The target is alpha-ribazole phosphatase from Thiotrichales.

Target sequence: MDIYLIRHTTPAVLSGVCYGQSDIALADSFAEDVMLVKKKLTELDKDGVIISSPSGRCIQLAENLGGNVISDSRIMELNFGEWEMKNFNDINPEQLQKWTDDFVRIAPPRGESYQTLSARCQDFWNELIQQDYQQVSIVTHAGVIRALIALLLEIPLQKSFCFKVDYGSVHKFVYQKDWHAIEYLNR

Starting binder sequence: NIHPDDRPDSPAVKQVKAIKDRFERNGDSDILKAISDLEAVVEKYPKSKTARDSLIAYKAYAIPLNFQ

Co-folded model of the target and the binder:
Amino acid sequence: MDIYLIRHTTPAVLSGVCYGQSDIALADSFAEDVMLVKKKLTELDKDGVIISSPSGRCIQLAENLGGNVISDSRIMELNFGEWEMKNFNDINPEQLQKWTDDFVRIAPPRGESYQTLSARCQDFWNELIQQDYQQVSIVTHAGVIRALIALLLEIPLQKSFCFKVDYGSVHKFVYQKDWHAIEYLNR
Amino acid sequence: NIHPDDRPDSPAVKQVKAIKDRFERNGDSDILKAISDLEAVVEKYPKSKTARDSLIAYKAYAIPLNFQ
Repeated sequence: MDIYLIRHTTPAVLSGVCYGQSDIALADSFAEDVMLVKKKLTELDKDGVIISSPSGRCIQLAENLGGNVISDSRIMELNFGEWEMKNFNDINPEQLQKWTDDFVRIAPPRGESYQTLSARCQDFWNELIQQDYQQVSIVTHAGVIRALIALLLEIPLQKSFCFKVDYGSVHKFVYQKDWHAIEYLNR
Repeated sequence: NIHPDDRPDSPAVKQVKAIKDRFERNGDSDILKAISDLEAVVEKYPKSKTARDSLIAYKAYAIPLNFQ
């Protein structure tokens, strides 16, 4: 199975604003950004499966890649709870410091921890690899891509930030029953 | 009572404001430079609550950038 992990393109959001599952519009450059993503995917079969986060920024990209888009909420970005859409300068510094000390296990108020995100990504992955797809494109978010790579490589979630995941980036994997390979990261 | 290094006209508060204004202009790619510059302000003005709280906020924000 050829697996493509694709991050959505640049969103229209002000710097310093915390968001994950909030529905954010795409930047005015979207048409150009889509063309750049498509150039990285010249080997895609037009009949390949596309699985997308239901977030608008992911669905819009997925619909421009062609084919039938299937949405799956397990590959949504982290839920930042009460911090969603806040400027980080307006969040309580004591709460931020506590979260920073262990963001893997500590959730933002009424949000989810990185460990919880990883668990739903693991569930998605375990179901995906049981399908007999020859090729699948997964349109999702930076946190999900990092969590999936960390799960595949069996590295701690705390170390997953070492993976560079740019807007509109493509990460290609080959997955077989008995082995897997990373073909490329962050293209 | 406001500490002298937390007054609006103090060097600490002025330097913090300049760093925040640059971050707003340059965007999220400035986050690591902003953290480094805020660390220098906190080192020079260790009693500035404004500088310490700003450093905490910018260090924390670097984490959400990995989830967007």

All structures and binding changes here are computed predictions, not measurements.

The first design examines Y61L and N66Q, in the binder's third helix. Y61 lies against target G16 and F88 and hydrogen-bonds to the G16 backbone, while N66 bonds to target G143 and R146. Predicted binding is diminished. L61 keeps only F88, and Q66 touches only F161, so lost hydrogen bonds at either site may be responsible.

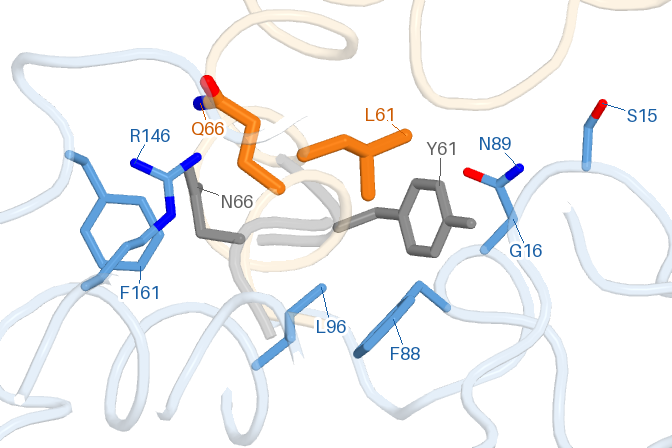
Y61L and N66Q near target G16, F88, R146 and F161, with old side chains gray, new ones orange and target residues blue. In every panel, a dashed line is a polar contact in that particular model; the text counts only contacts that most of the models share.

Next come A57P and A60E, replacing alanines that rest on target F88 and L96, respectively. The prediction is that they weaken binding. E60 adds target Q97 and T100, but binder I56 loses P93 and Q97. Proline may distort the helix, and a charge may sit poorly beside leucine.

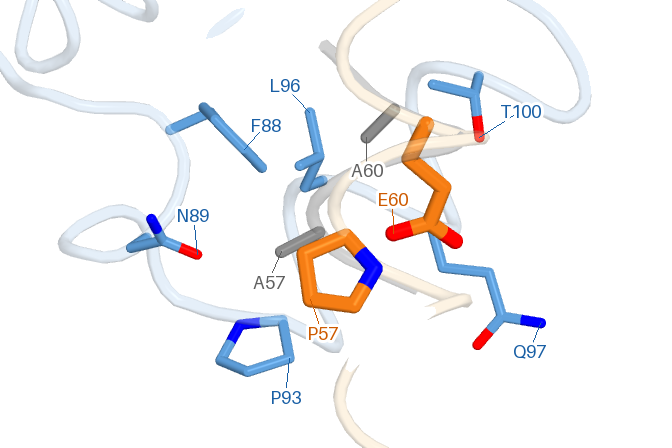
A57P and A60E with target F88, L96, Q97 and T100.

D53N and Q68R alter a helix residue touching target P93 and the C-terminal residue, which contacts target R7, V17, Y19 and E77. They leave a binder predicted to be stronger, and both carry forward. The old contacts persist, and R68 adds a backbone hydrogen bond to target A142. That bond or the more positive charge may help.

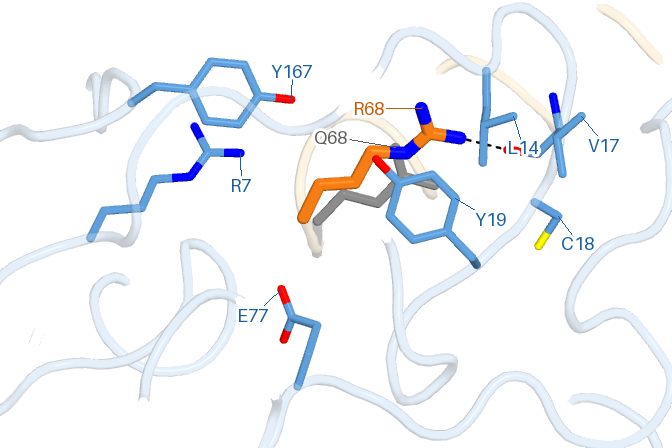
Q68R with target R7, V17, Y19 and E77.

Y58H and F67M are examined together. Y58 leans on target F88, while F67, in the binder's tail, fills a pocket including target L78, F80, F103, Y114 and F161. Predicted binding is enhanced, and both join the running best. H58 only grazes target N89. M67 touches less of the pocket but makes backbone hydrogen bonds to target A142 and G143, which may compensate.

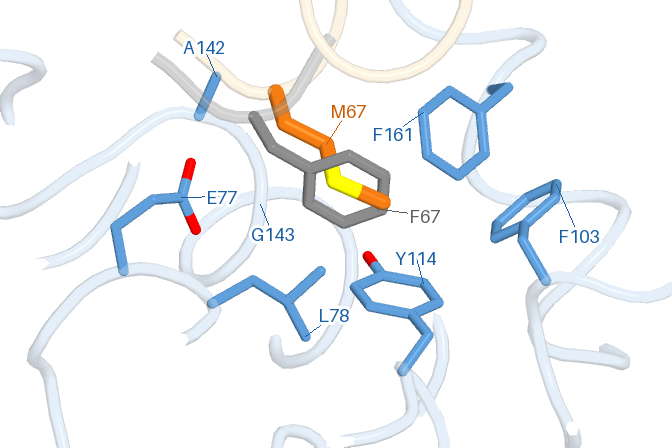
F67M with target L78, F103, Y114, A142, G143 and F161.

F23S and M67H replace a first-helix residue lying on target S15 and the methionine beside target Y114 and F161. The expectation is that they weaken binding. S23 has no lasting contact, and H67 merely brushes target R146 and F161. A polar ring probably suits this largely hydrophobic pocket poorly, though losing F23 could also matter.

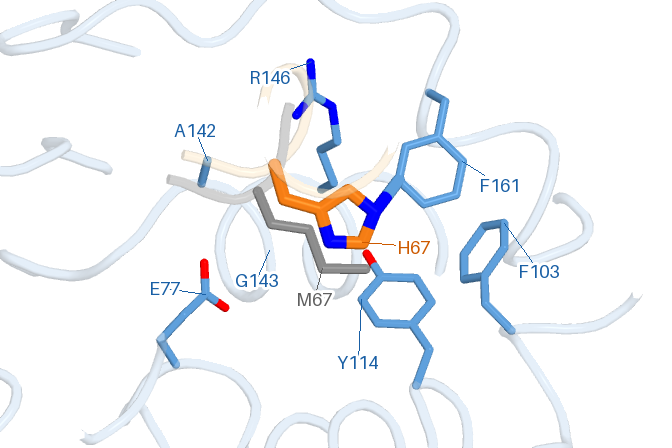
M67H with target Y114, R146 and F161.

The next design combines E43K, N66H and M67F. E43, in the second helix, has no stable target contact, N66 meets target R146 and F161, and M67 occupies the pocket. The result is a weaker binder by prediction, so the running best stands. K43 stays off the target, H66 gains a backbone bond to target G143, and F67 refills the pocket. These contacts do not explain the decline.

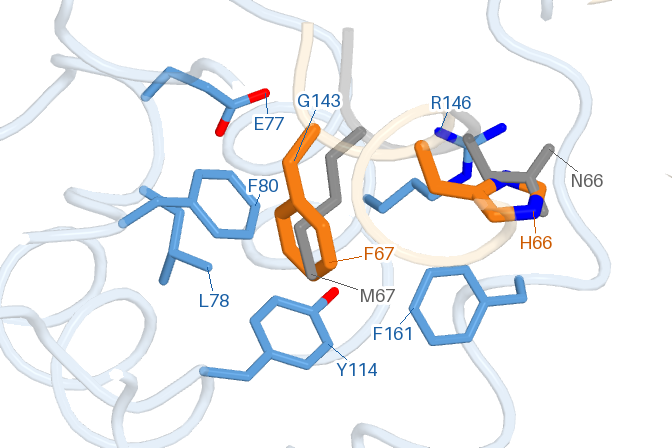
N66H and M67F with target L78, F80, G143, R146 and F161.

Here I56L and N66Q are examined. I56 sits against target P93, L96 and Q97, and N66 against R146 and F161. Predicted binding is essentially unaffected, and neither is kept. L56 covers the same patch, while Q66 retains its neighbors and adds a side-chain bond to R146. Glutamine's apparent tolerance here hints that Y61L was the costlier mutation in the first design.

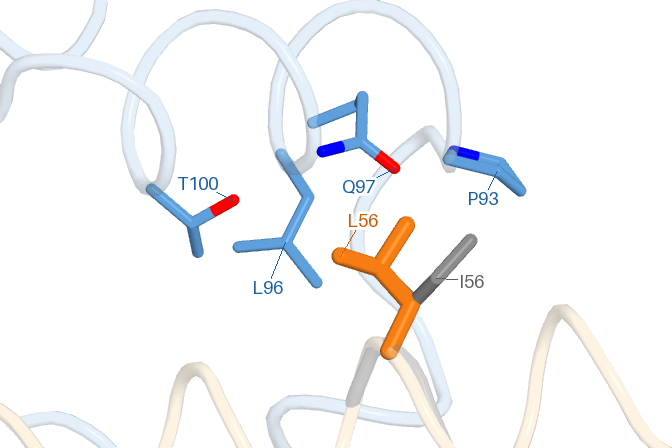
I56L with target P93, L96 and Q97.

S54L and Y61F change a serine that skims target N89 and the tyrosine spanning target S15, G16 and F88. The prediction is that they weaken binding greatly. L54 presses against N89, while F61 keeps G16 and F88 but has no hydroxyl for the G16 backbone. Both the missing bond and a bulky nonpolar group beside asparagine are plausible causes.

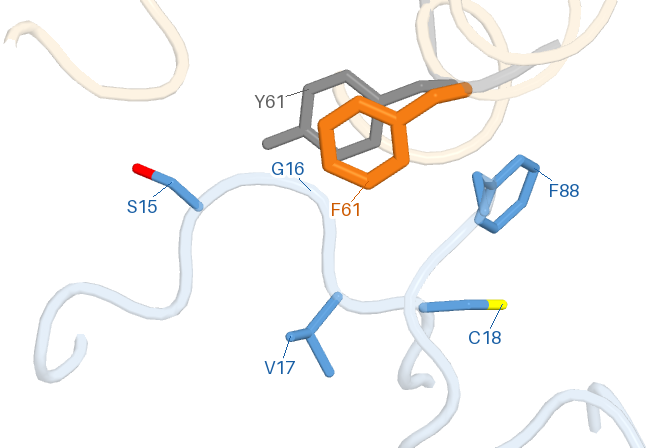
Y61F with target S15, G16 and F88.

Y61F is then paired with N66A, again changing the tyrosine bonded to target G16 and the asparagine beside target R146 and F161. This leaves the binder weaker in the model. A66 preserves the asparagine's contacts, whereas F61 adds target V17 but loses S15 and the G16 bond. Suspicion falls on the hydroxyl, and the smaller drop suggests that S54L added to the previous one.

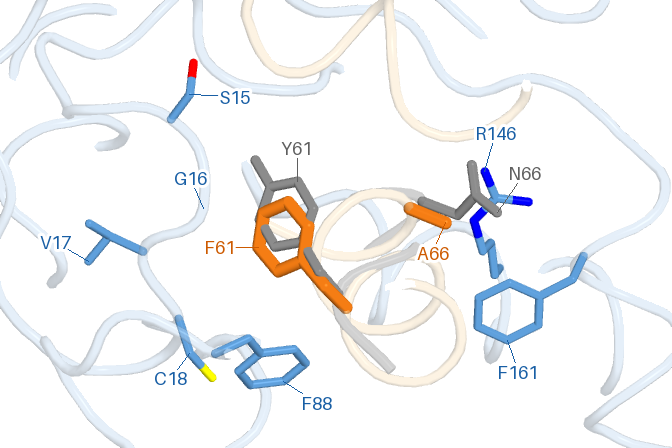
Y61F and N66A with target G16, V17, F88, R146 and F161.

Y61Q and I63V are examined next, replacing the same tyrosine and an isoleucine nestled against target W99, T100 and F103. Computed binding is diminished. Q61 still touches target G16 and F88 but makes no hydrogen bond, and V63 no longer reaches T100. Both side chains may simply be too short.

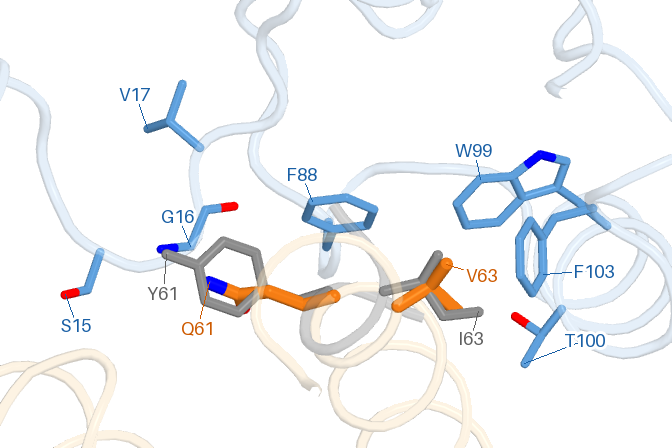
Y61Q and I63V with target G16, F88, W99, T100 and F103.

F23E and D28E alter residues that meet target S15, F23 by packing and D28, in the second helix, by hydrogen bonding. The expectation is that they weaken binding. Neither glutamate holds onto the target, and binder Y61 also loses S15. This edge of the interface seems to come loose.

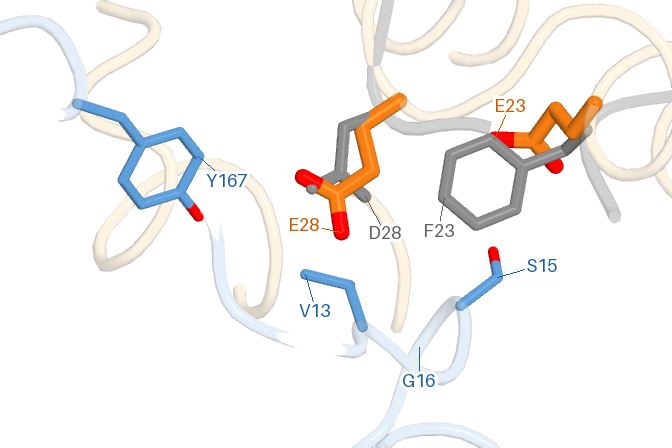
F23E and D28E with target S15 and G16.

P64S, N66H and M67F span the end of the third helix and the tail. P64 touches target F80, F88 and W99, N66 meets R146 and F161, and M67 lies by Y114 and F161. They leave a binder predicted to be stronger, which becomes the running best. S64 gives up W99, H66 bonds to target G143 through its backbone, and F67 fills the pocket. N66H and M67F fared worse alongside E43K, so either that mutation hurt or P64S helps, perhaps by relaxing the helix.

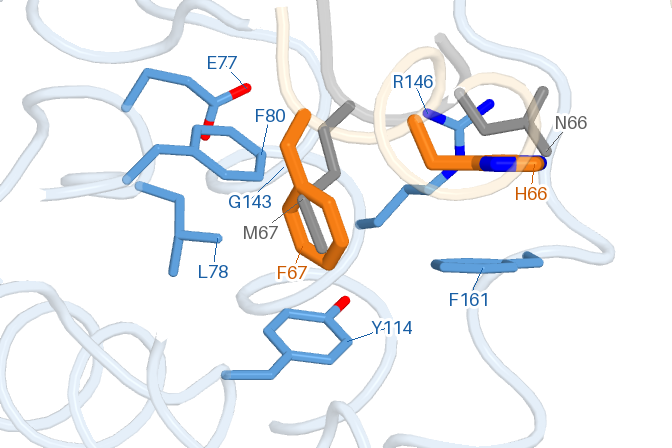
N66H and M67F with target L78, F80, Y114, G143 and R146.

Here G27E and I56V are examined. G27 is a loop residue just touching target S15, and I56 rests on target L96 and Q97. Predicted binding is reduced. V56 adds target P93 and E27 bonds to S15, but the hydrogen bonds from binder D28 to S15 and Y61 to G16 disappear. Replacing the flexible glycine may shift this edge.

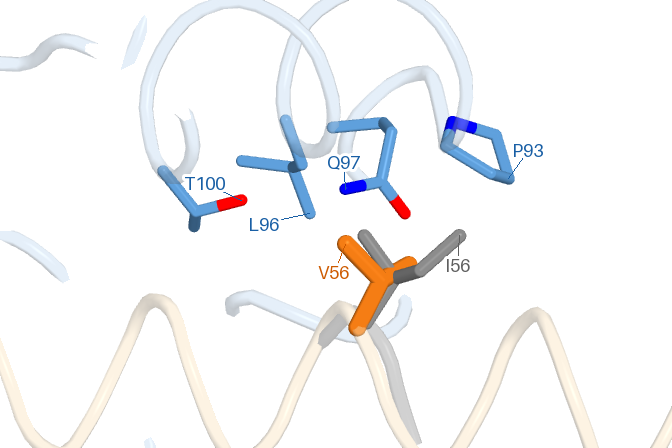
I56V with target P93, L96 and Q97.

Another design makes D28S, I63T and R68Y. D28 bonds to target S15, I63 contacts W99, T100, F103 and F161, and R68 bonds to R7, V17, Y19, E77 and A142. The prediction is that these weaken binding. S28 holds S15 through its backbone, and the more polar T63 loses T100. Y68 gains target H8, C18 and F80 but gives up E77 and A142. Any of these trades could be the cause.

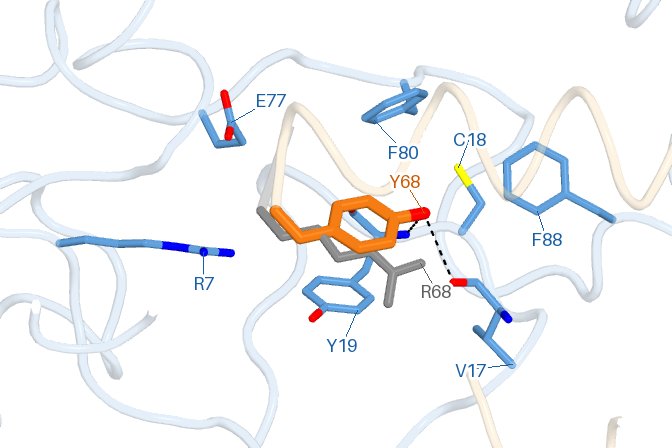
R68Y with target R7, C18, Y19, E77 and F80.

F23A and A60L replace a ring that now only brushes target G16 and an alanine tucked against target F88, L96 and W99. They leave a binder predicted to be far weaker. A23 is out of contact, L60 exchanges F88 for target W83, and binder S64 also loses F88. Leucine may wedge the helix away, while removing F23 could loosen the binder's own fold.

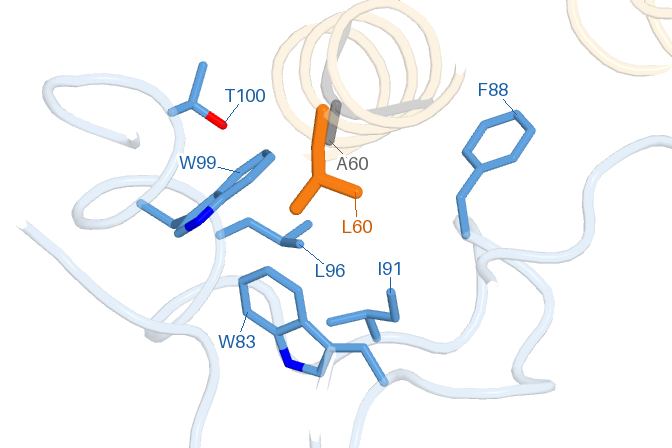
A60L with target W83, F88, L96 and W99.

The best design overall carries D53N, Y58H, P64S, N66H and Q68R, with F67 restored. Its modelled interface is confident, and its predicted binding is far better than the starting design's.

Final binder sequence: NIHPDDRPDSPAVKQVKAIKDRFERNGDSDILKAISDLEAVVEKYPKSKTARNSLIAHKAYAISLHFR

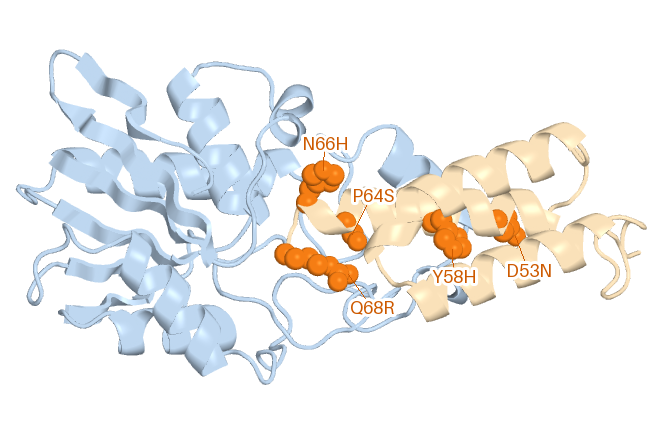
The final complex, with the target pale blue, the binder pale orange and side chains that differ from the start as orange spheres.

Against this target, the predictions favor a helix laid across F88, L96 and W99, ending in a tail that reaches the hydrophobic pocket and the polar groups beyond it. Because mutations were made in groups, each preference is an inference. On the binder, the helix seems to need alanines at 57 and 60, an aliphatic side chain at 56, isoleucine at 63, and tyrosine at 61 to bond to the target's G16 backbone. Position 66 accepts several side chains, with histidine favored in the company of S64. The tail does best with phenylalanine or methionine at 67 and arginine at 68, while F23, G27 and D28 appear to steady the edge near target S15.

The predictions argue against removing the Y61 hydroxyl or the F23 ring, adding bulk at 54 or 60, placing proline at 57, shortening 63, or putting histidine in the pocket at 67.